Client: The target is cytidine deaminase from Francisella: MTQKQDQQLIEYAKEAFNNAYAPFSGFKVGAALLMKDGNIINSANIETSILGLSVCAERNAIFYAYSQGYRKDDIVKIAVVADTEKAISPCGACRQIMSEHLNLDCPIILTNMSDTDRLDTNTKELLPYIFSL

The starting nanobody, numbered sequentially along its chain, is: EVQLVESGGGLVQPGGSLRLSCAASGRTFSKYAVGWFRQAPGKGRELVASINPGGDLTYYPDSVEGRFTISRDNAKRMVYLQMNSLRAEDTAVYYCAATQPGTGGPRTYYWGQGTQVTVSS

The two are predicted to dock like this:
Amino acid sequence: MTQKQDQQLIEYAKEAFNNAYAPFSGFKVGAALLMKDGNIINSANIETSILGLSVCAERNAIFYAYSQGYRKDDIVKIAVVADTEKAISPCGACRQIMSEHLNLDCPIILTNMSDTDRLDTNTKELLPYIFSL
Amino acid sequence: EVQLVESGGGLVQPGGSLRLSCAASGRTFSKYAVGWFRQAPGKGRELVASINPGGDLTYYPDSVEGRFTISRDNAKRMVYLQMNSLRAEDTAVYYCAATQPGTGGPRTYYWGQGTQVTVSS
């Protein structure tokens, strides 16, 4: 993917960010997946009052893709955004979800709503020494 | 529901070019992602290019990246595959397919009937 295409995927993640439901923490996250067949799947985080039951944007998007019959080999790239000064840093739970459901070399774009900070990484780099059953 | 018809296949020499067209029927064409797939004799079907509904995101496998270009014109309900630097290994039946995420179940693919591309000296 080109830098222009990366920015378009980021924009789909920002679109999802605007639909986040975060009344408890105020921390909104958007995520977007590009599928090999051309479909875009994007989602935002959804909180409940017991924050451990809340669903991160990455998990929402990935689990919806799986419910549509996609699997890890179908996922080209993911972009994740938040309204932060630095590129978003996914929590450990979100990193575990990505490590289980994305290929190890799957490209991951982490950025912010202002396009002022960005980290291009992959699943393996984001969570070394992963837990597995 | 969408119906698709491919055209533009033919015989071409190695190093040559062809442009395939996929014509769609239906008012909702702009809601579908579209892919080009190919199937060589005795092999499975392989994605070679895809484009999202808006036309601003594309994907190519390594085998064709840099040689194939997908584009779409939603007003004309057309998708194109420009194939350059063709090789004998590109010989296959080429299909366009439209898809979007399903409601309450797996995504659905709508397939054309295919067009033959033969790369031979």

Consultant: Every structure and every effect on binding here comes from computation, not from experiment.

Client: What does the binder mutation N52->S do?

Consultant: N52, in CDR2, hydrogen-bonds to the target's Y12 and rests against its I40. With serine, predicted binding is improved, and this candidate becomes the template, the design that further mutations build on. S52 keeps the I40 contact but gives up the hydrogen bond. The binder's D56 now lies against Y12, while its L57 loses touch with the target's L9. A smaller polar side chain may let the loop settle better.

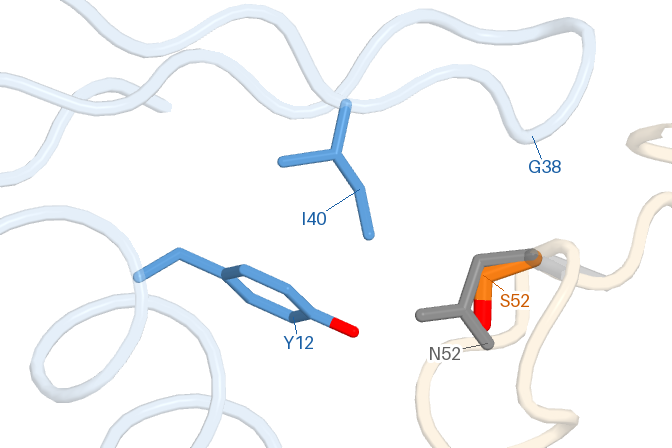
N52->S beside the target's Y12, G38 and I40, with the old side chain gray, the new one orange and target residues blue. In every panel, a dashed line is a polar contact in that particular model; the text follows the consensus of the predictions, so the two can differ.

Client: And next door, P53->H?

Consultant: This CDR2 proline only grazes the target's G38. Predicted binding is essentially unchanged, so the template stays. Histidine adds a hydrogen bond to the target's Y12, perhaps merely replacing one that tyrosine could make with water.

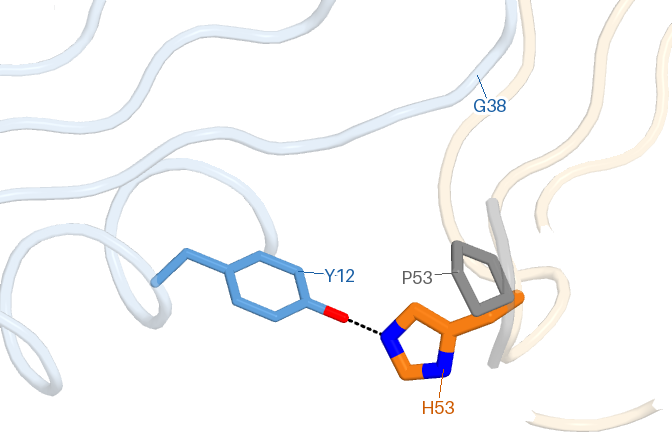
P53->H with the target's Y12 and G38.

Client: What about L57->E?

Consultant: L57, also in CDR2, nestles among the target's helix residues Q5, Q8 and Y12 and strand residues L34 and I40. Predicted binding is greatly reduced. The complex can no longer be modelled reliably, so the glutamate's contacts are unknown. The likely problem is burying a charge in a largely hydrophobic patch.

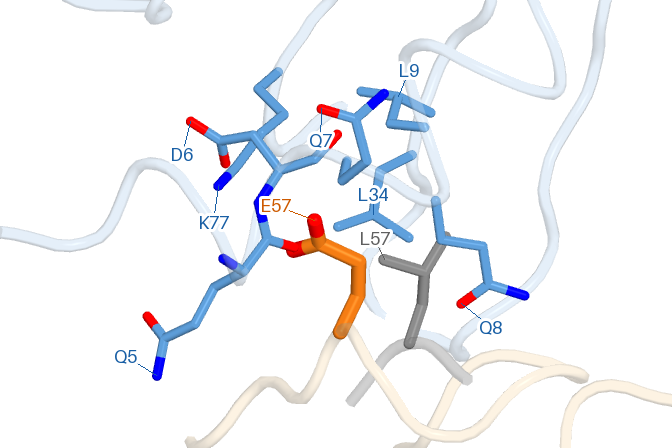
L57->E among target residues including Q5, Q8, L9 and L34.

Client: How does S52->V/R107->N fare?

Consultant: S52 touches the target's I40. R107, in CDR3, forms a salt bridge with the target's D37, hydrogen-bonds to the Q68 backbone and to Y70, and leans on that tyrosine. The pair leaves predicted binding sharply reduced. V52 touches G38 and I40, but N107 has no lasting contact, and the binder's P106 comes against G69 and Y70. The binder also loses contacts from D56 to Y12, L57 to I40 and T99 to D37. Both loops are disturbed, and this candidate alone cannot divide the blame.

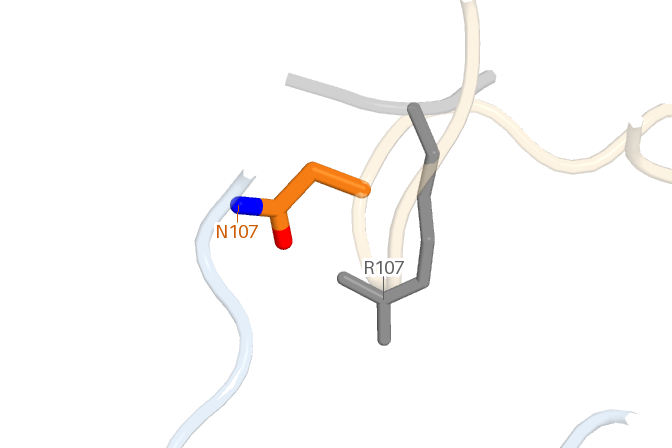
R107->N, with the old binder overlaid on the new pose and no target residue near enough to draw.

Client: What happens with S52->A?

Consultant: The template's serine sits against the target's I40. Alanine gives reduced predicted binding. It still touches I40, but the binder's D56 loses both its hydrogen bond and its packing with Y12. Since only a hydroxyl is removed, I infer that this group helps hold CDR2 in a shape that presents D56 to the target.

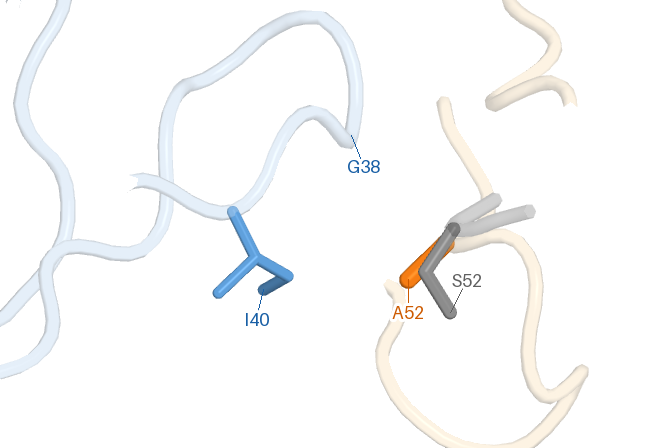
S52->A near the target's G38 and I40.

Client: And R107->N by itself?

Consultant: That replaces the arginine linking the target's D37, Q68 and Y70. Predicted binding is reduced, though less than when V52 accompanies it, which suggests the valine carries its own cost. N107 makes no persistent contact. The binder's P106 again meets G69 and Y70, and its G105 loses a backbone hydrogen bond to Q68. Asparagine probably lacks the reach and charge to anchor this loop.

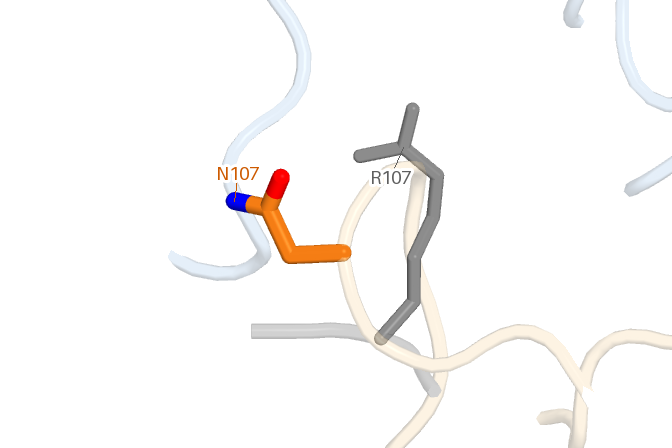
R107->N alone, with the old binder superposed on the new pose and no target residue within drawing range.

Client: What does P101->L bring?

Consultant: P101, in CDR3, lies against the target's N39, Y64 and Q68. Here predicted binding is improved, and the template now carries L101 along with S52. Leucine keeps N39 and Q68, leaves Y64 and reaches I41 and Y70. New hydrogen bonds join the binder's T99 to N39 and its R107 backbone to Q68, although S50 loses one to the G38 backbone. The longer hydrophobic side chain probably fills the space between the target's strand and loop more fully.

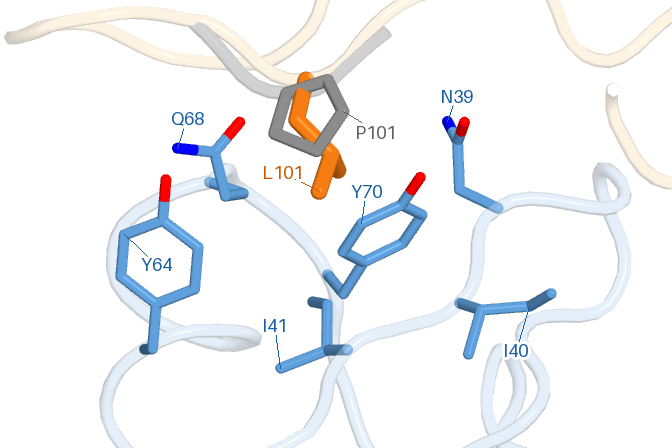
P101->L with the target's N39, I41, Y64, Q68 and Y70.

Client: Suppose that position changes again, L101->R?

Consultant: The leucine contacts the target's N39, I41, Q68 and Y70. Arginine leaves predicted binding much reduced. It retains only N39 and I41, and hydrogen bonds vanish from the binder's T99 to N39, G102 to Y64 and R107 to Q68. A long, charged side chain seems to suit this partly hydrophobic site poorly and to unsettle the surrounding loop.

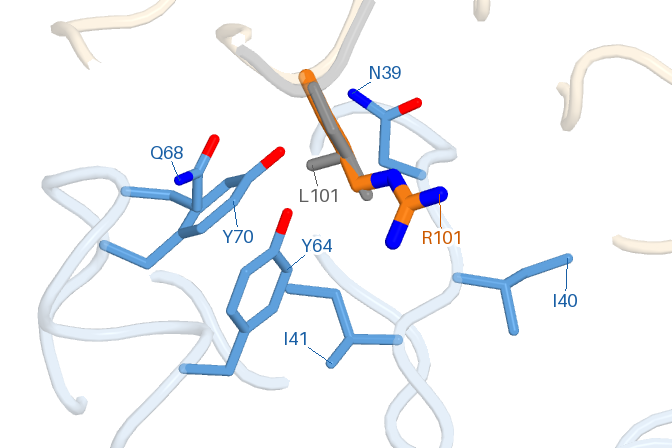
L101->R amid the target's N39, I41, Y64, Q68 and Y70.

Client: How about T99->S?

Consultant: T99, in CDR3, touches the target's D37 and hydrogen-bonds to N39. Predicted binding holds about steady, and the template keeps threonine. Serine preserves the hydrogen bond without the D37 contact, so threonine's methyl group appears to contribute little.

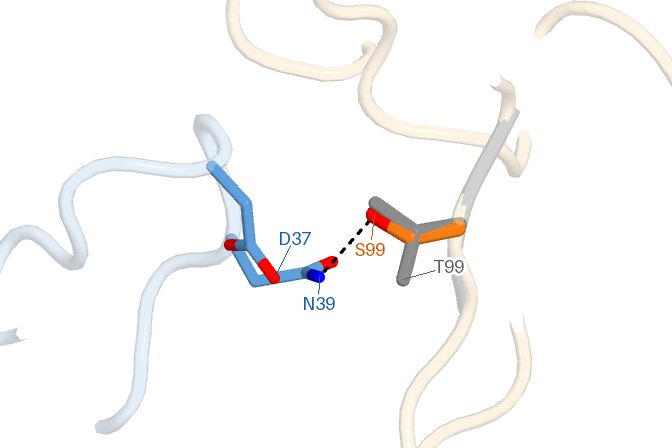
T99->S beside the target's D37 and N39.

Client: What comes of P53->S/G54->R?

Consultant: In CDR2, P53 just brushes the target's G38, and G54 has no regular partner. Together the mutations give improved predicted binding, and both join the template. S53 makes no stable contact, while R54 lies along the target's Y12 and forms a salt bridge with E15. The binder's L57 regains L9, and the T58 backbone hydrogen-bonds to Q5. Arginine looks well matched to a helix face that is both aromatic and acidic, but replacing proline may also help the loop adjust, so neither mutation gets sole credit.

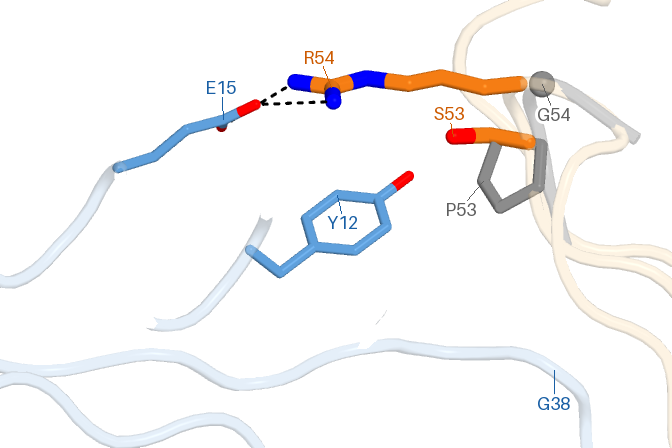
P53->S/G54->R with the target's Y12, E15 and G38.

Client: And S52->N/T99->N?

Consultant: S52 now only skims the target's G38 and I40, while T99 contacts D37 and hydrogen-bonds to N39. Predicted binding is reduced for this candidate. N52 recovers its hydrogen bond to Y12 and touches I40, and N99 still bonds to N39 but leaves D37. The binder also loses contacts from L57 to L34 and Y109 to D37, plus an R107 backbone bond to Q68. The result agrees with the earlier preference for serine at 52, though N99 may share the cost.

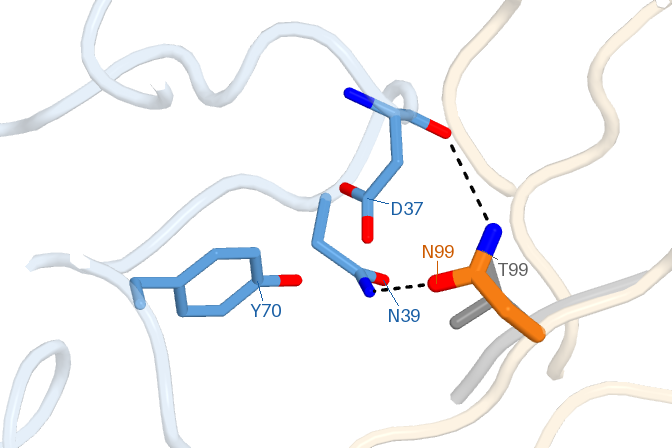
T99->N near the target's D37, N39 and Y70.

Client: What is the effect of Y109->G?

Consultant: Y109, in CDR3, both rests against the target's D37 and hydrogen-bonds to it. Without the ring, predicted binding is reduced. Glycine offers the target no contact, and the binder's T99 and P106 come away from D37 and Q68, respectively. The tyrosine probably braces CDR3 as well as holding the aspartate, and glycine's flexibility may add to the loss.

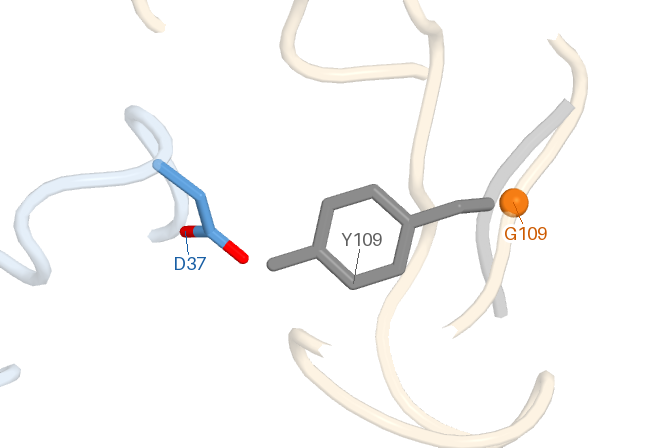
Y109->G with the target's D37.

Client: What about R54->D/R107->F?

Consultant: R54 engages the target's Y12 and E15. R107 pairs with D37, hydrogen-bonds to Q68 and G69, and lies against Y70. There is a large reduction in predicted binding. Both salt bridges disappear: D54 hydrogen-bonds to Y12, and F107 finds no consistent partner. The binder's D56 loses Y12, its T58 loses the backbone bond to Q5, and P106 moves against G69 and Y70. Removing positive charges that face acidic residues is a plausible cause, but the two effects cannot be separated.

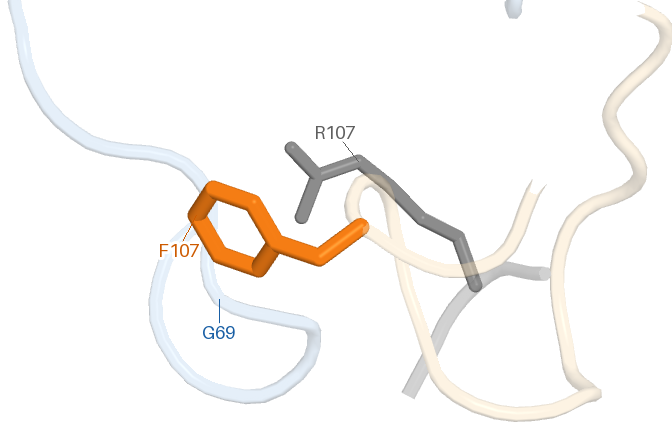
R107->F near the target's G69, with the old binder overlaid on the new pose.

Client: How does R107->Q compare with the template?

Consultant: Again the starting point is the arginine's network with the target's D37, Q68, G69 and Y70. Glutamine results in reduced predicted binding. It reaches Y70, but the salt bridge and hydrogen bonds are gone, and the binder's P106 loses Q68. Taken with asparagine, this suggests that a neutral amide cannot replace arginine's charged, hydrogen-bonding tip.

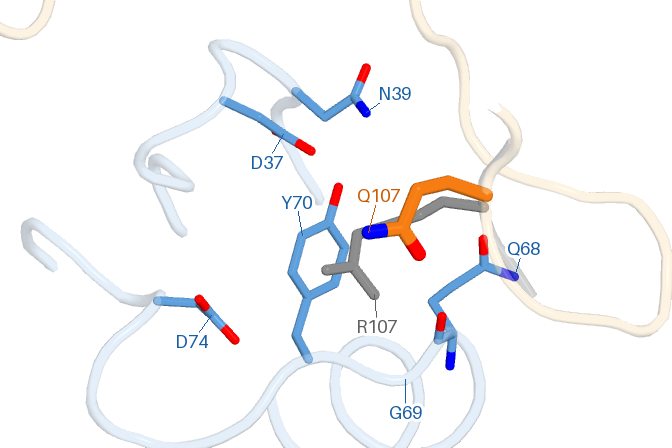
R107->Q among target residues including D37, Q68, G69 and Y70.

Client: What does A33->T do?

Consultant: A33, in CDR1, sits against the target's G38 and N39. Predicted binding comes out reduced. Threonine keeps those contacts and adds a hydrogen bond to the D37 backbone, but the binder loses hydrogen bonds from T99 to N39, G102 to Y64 and G105 to Q68. The extra bulk may nudge CDR3 out of place, costing more than the new bond supplies.

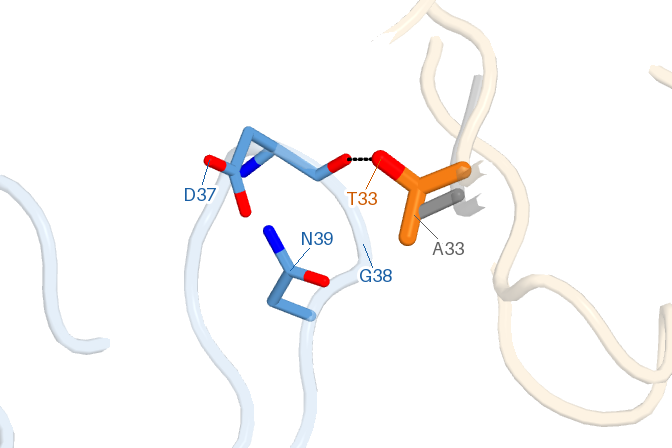
A33->T against the target's D37, G38 and N39.

Client: And S52->I?

Consultant: The serine makes only light contact with the target's G38 and I40. With isoleucine, predicted binding is reduced. It presses more fully on both residues, yet the binder's D56 loses Q8 and Y12, including its hydrogen bond. Asparagine, alanine, valine and isoleucine all point toward the same inference: this position is best served by something both small and polar that leaves D56 well placed.

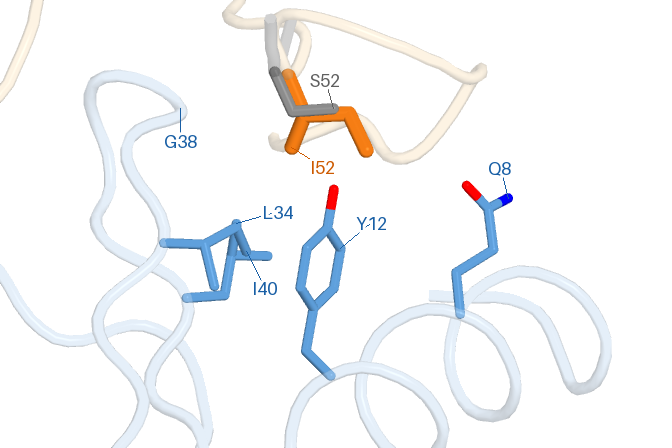
S52->I with the target's Q8, Y12, L34, G38 and I40.

Client: What happens with Q100->L?

Consultant: Q100, in CDR3, has only a glancing contact with the target's N39. Predicted binding is effectively unchanged, and the template is retained. Leucine is just as marginal there, so this side chain probably has little role at the interface.

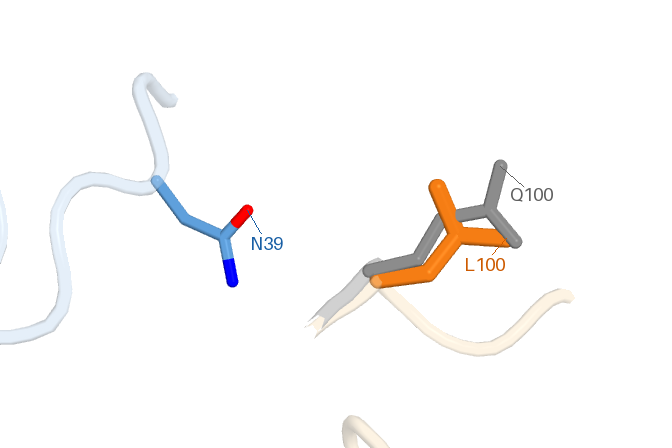
Q100->L beside the target's N39.

Client: Which design is best overall?

Consultant: The template carrying N52->S/P53->S/G54->R/P101->L. Its interface is modelled with confidence, and its predicted binding is greatly improved over the start. Its sequence is: EVQLVESGGGLVQPGGSLRLSCAASGRTFSKYAVGWFRQAPGKGRELVASISSRGDLTYYPDSVEGRFTISRDNAKRMVYLQMNSLRAEDTAVYYCAATQLGTGGPRTYYWGQGTQVTVSS

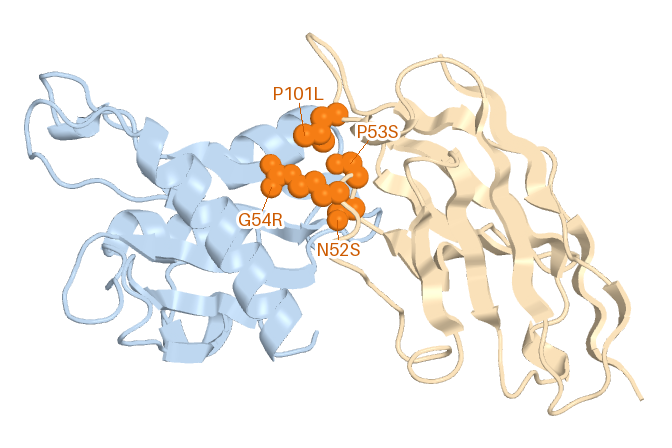
The whole final complex, with the target pale blue, the binder pale orange and side chains that differ from the start as orange spheres.

Client: So what does this target want from a binder?

Consultant: In CDR2, the predictions favor hydrophobic L57 in the patch around the target's L9, Y12, L34 and I40, and a small polar serine at 52 that appears to support D56 against Y12. They also favor R54 facing Y12 and E15, a gain seen together with S53.

In CDR3, they favor leucine at 101 against the target's I41 and Y70, arginine at 107 linking D37 to the Q68 and G69 backbone, and tyrosine at 109 holding D37. Threonine or serine at 99 can bond to N39, and position 33 in CDR1 does better with alanine than threonine. Positions 53 and 100 tolerate the single mutations tried.

The predictions argue against glutamate at 57, arginine at 101, added bulk at 33 or 52, and losing the S52 hydroxyl, the R107 charge or the Y109 ring. Avoid judging a mutation by its new contact alone, because a bond gained at one position can cost its neighbors theirs.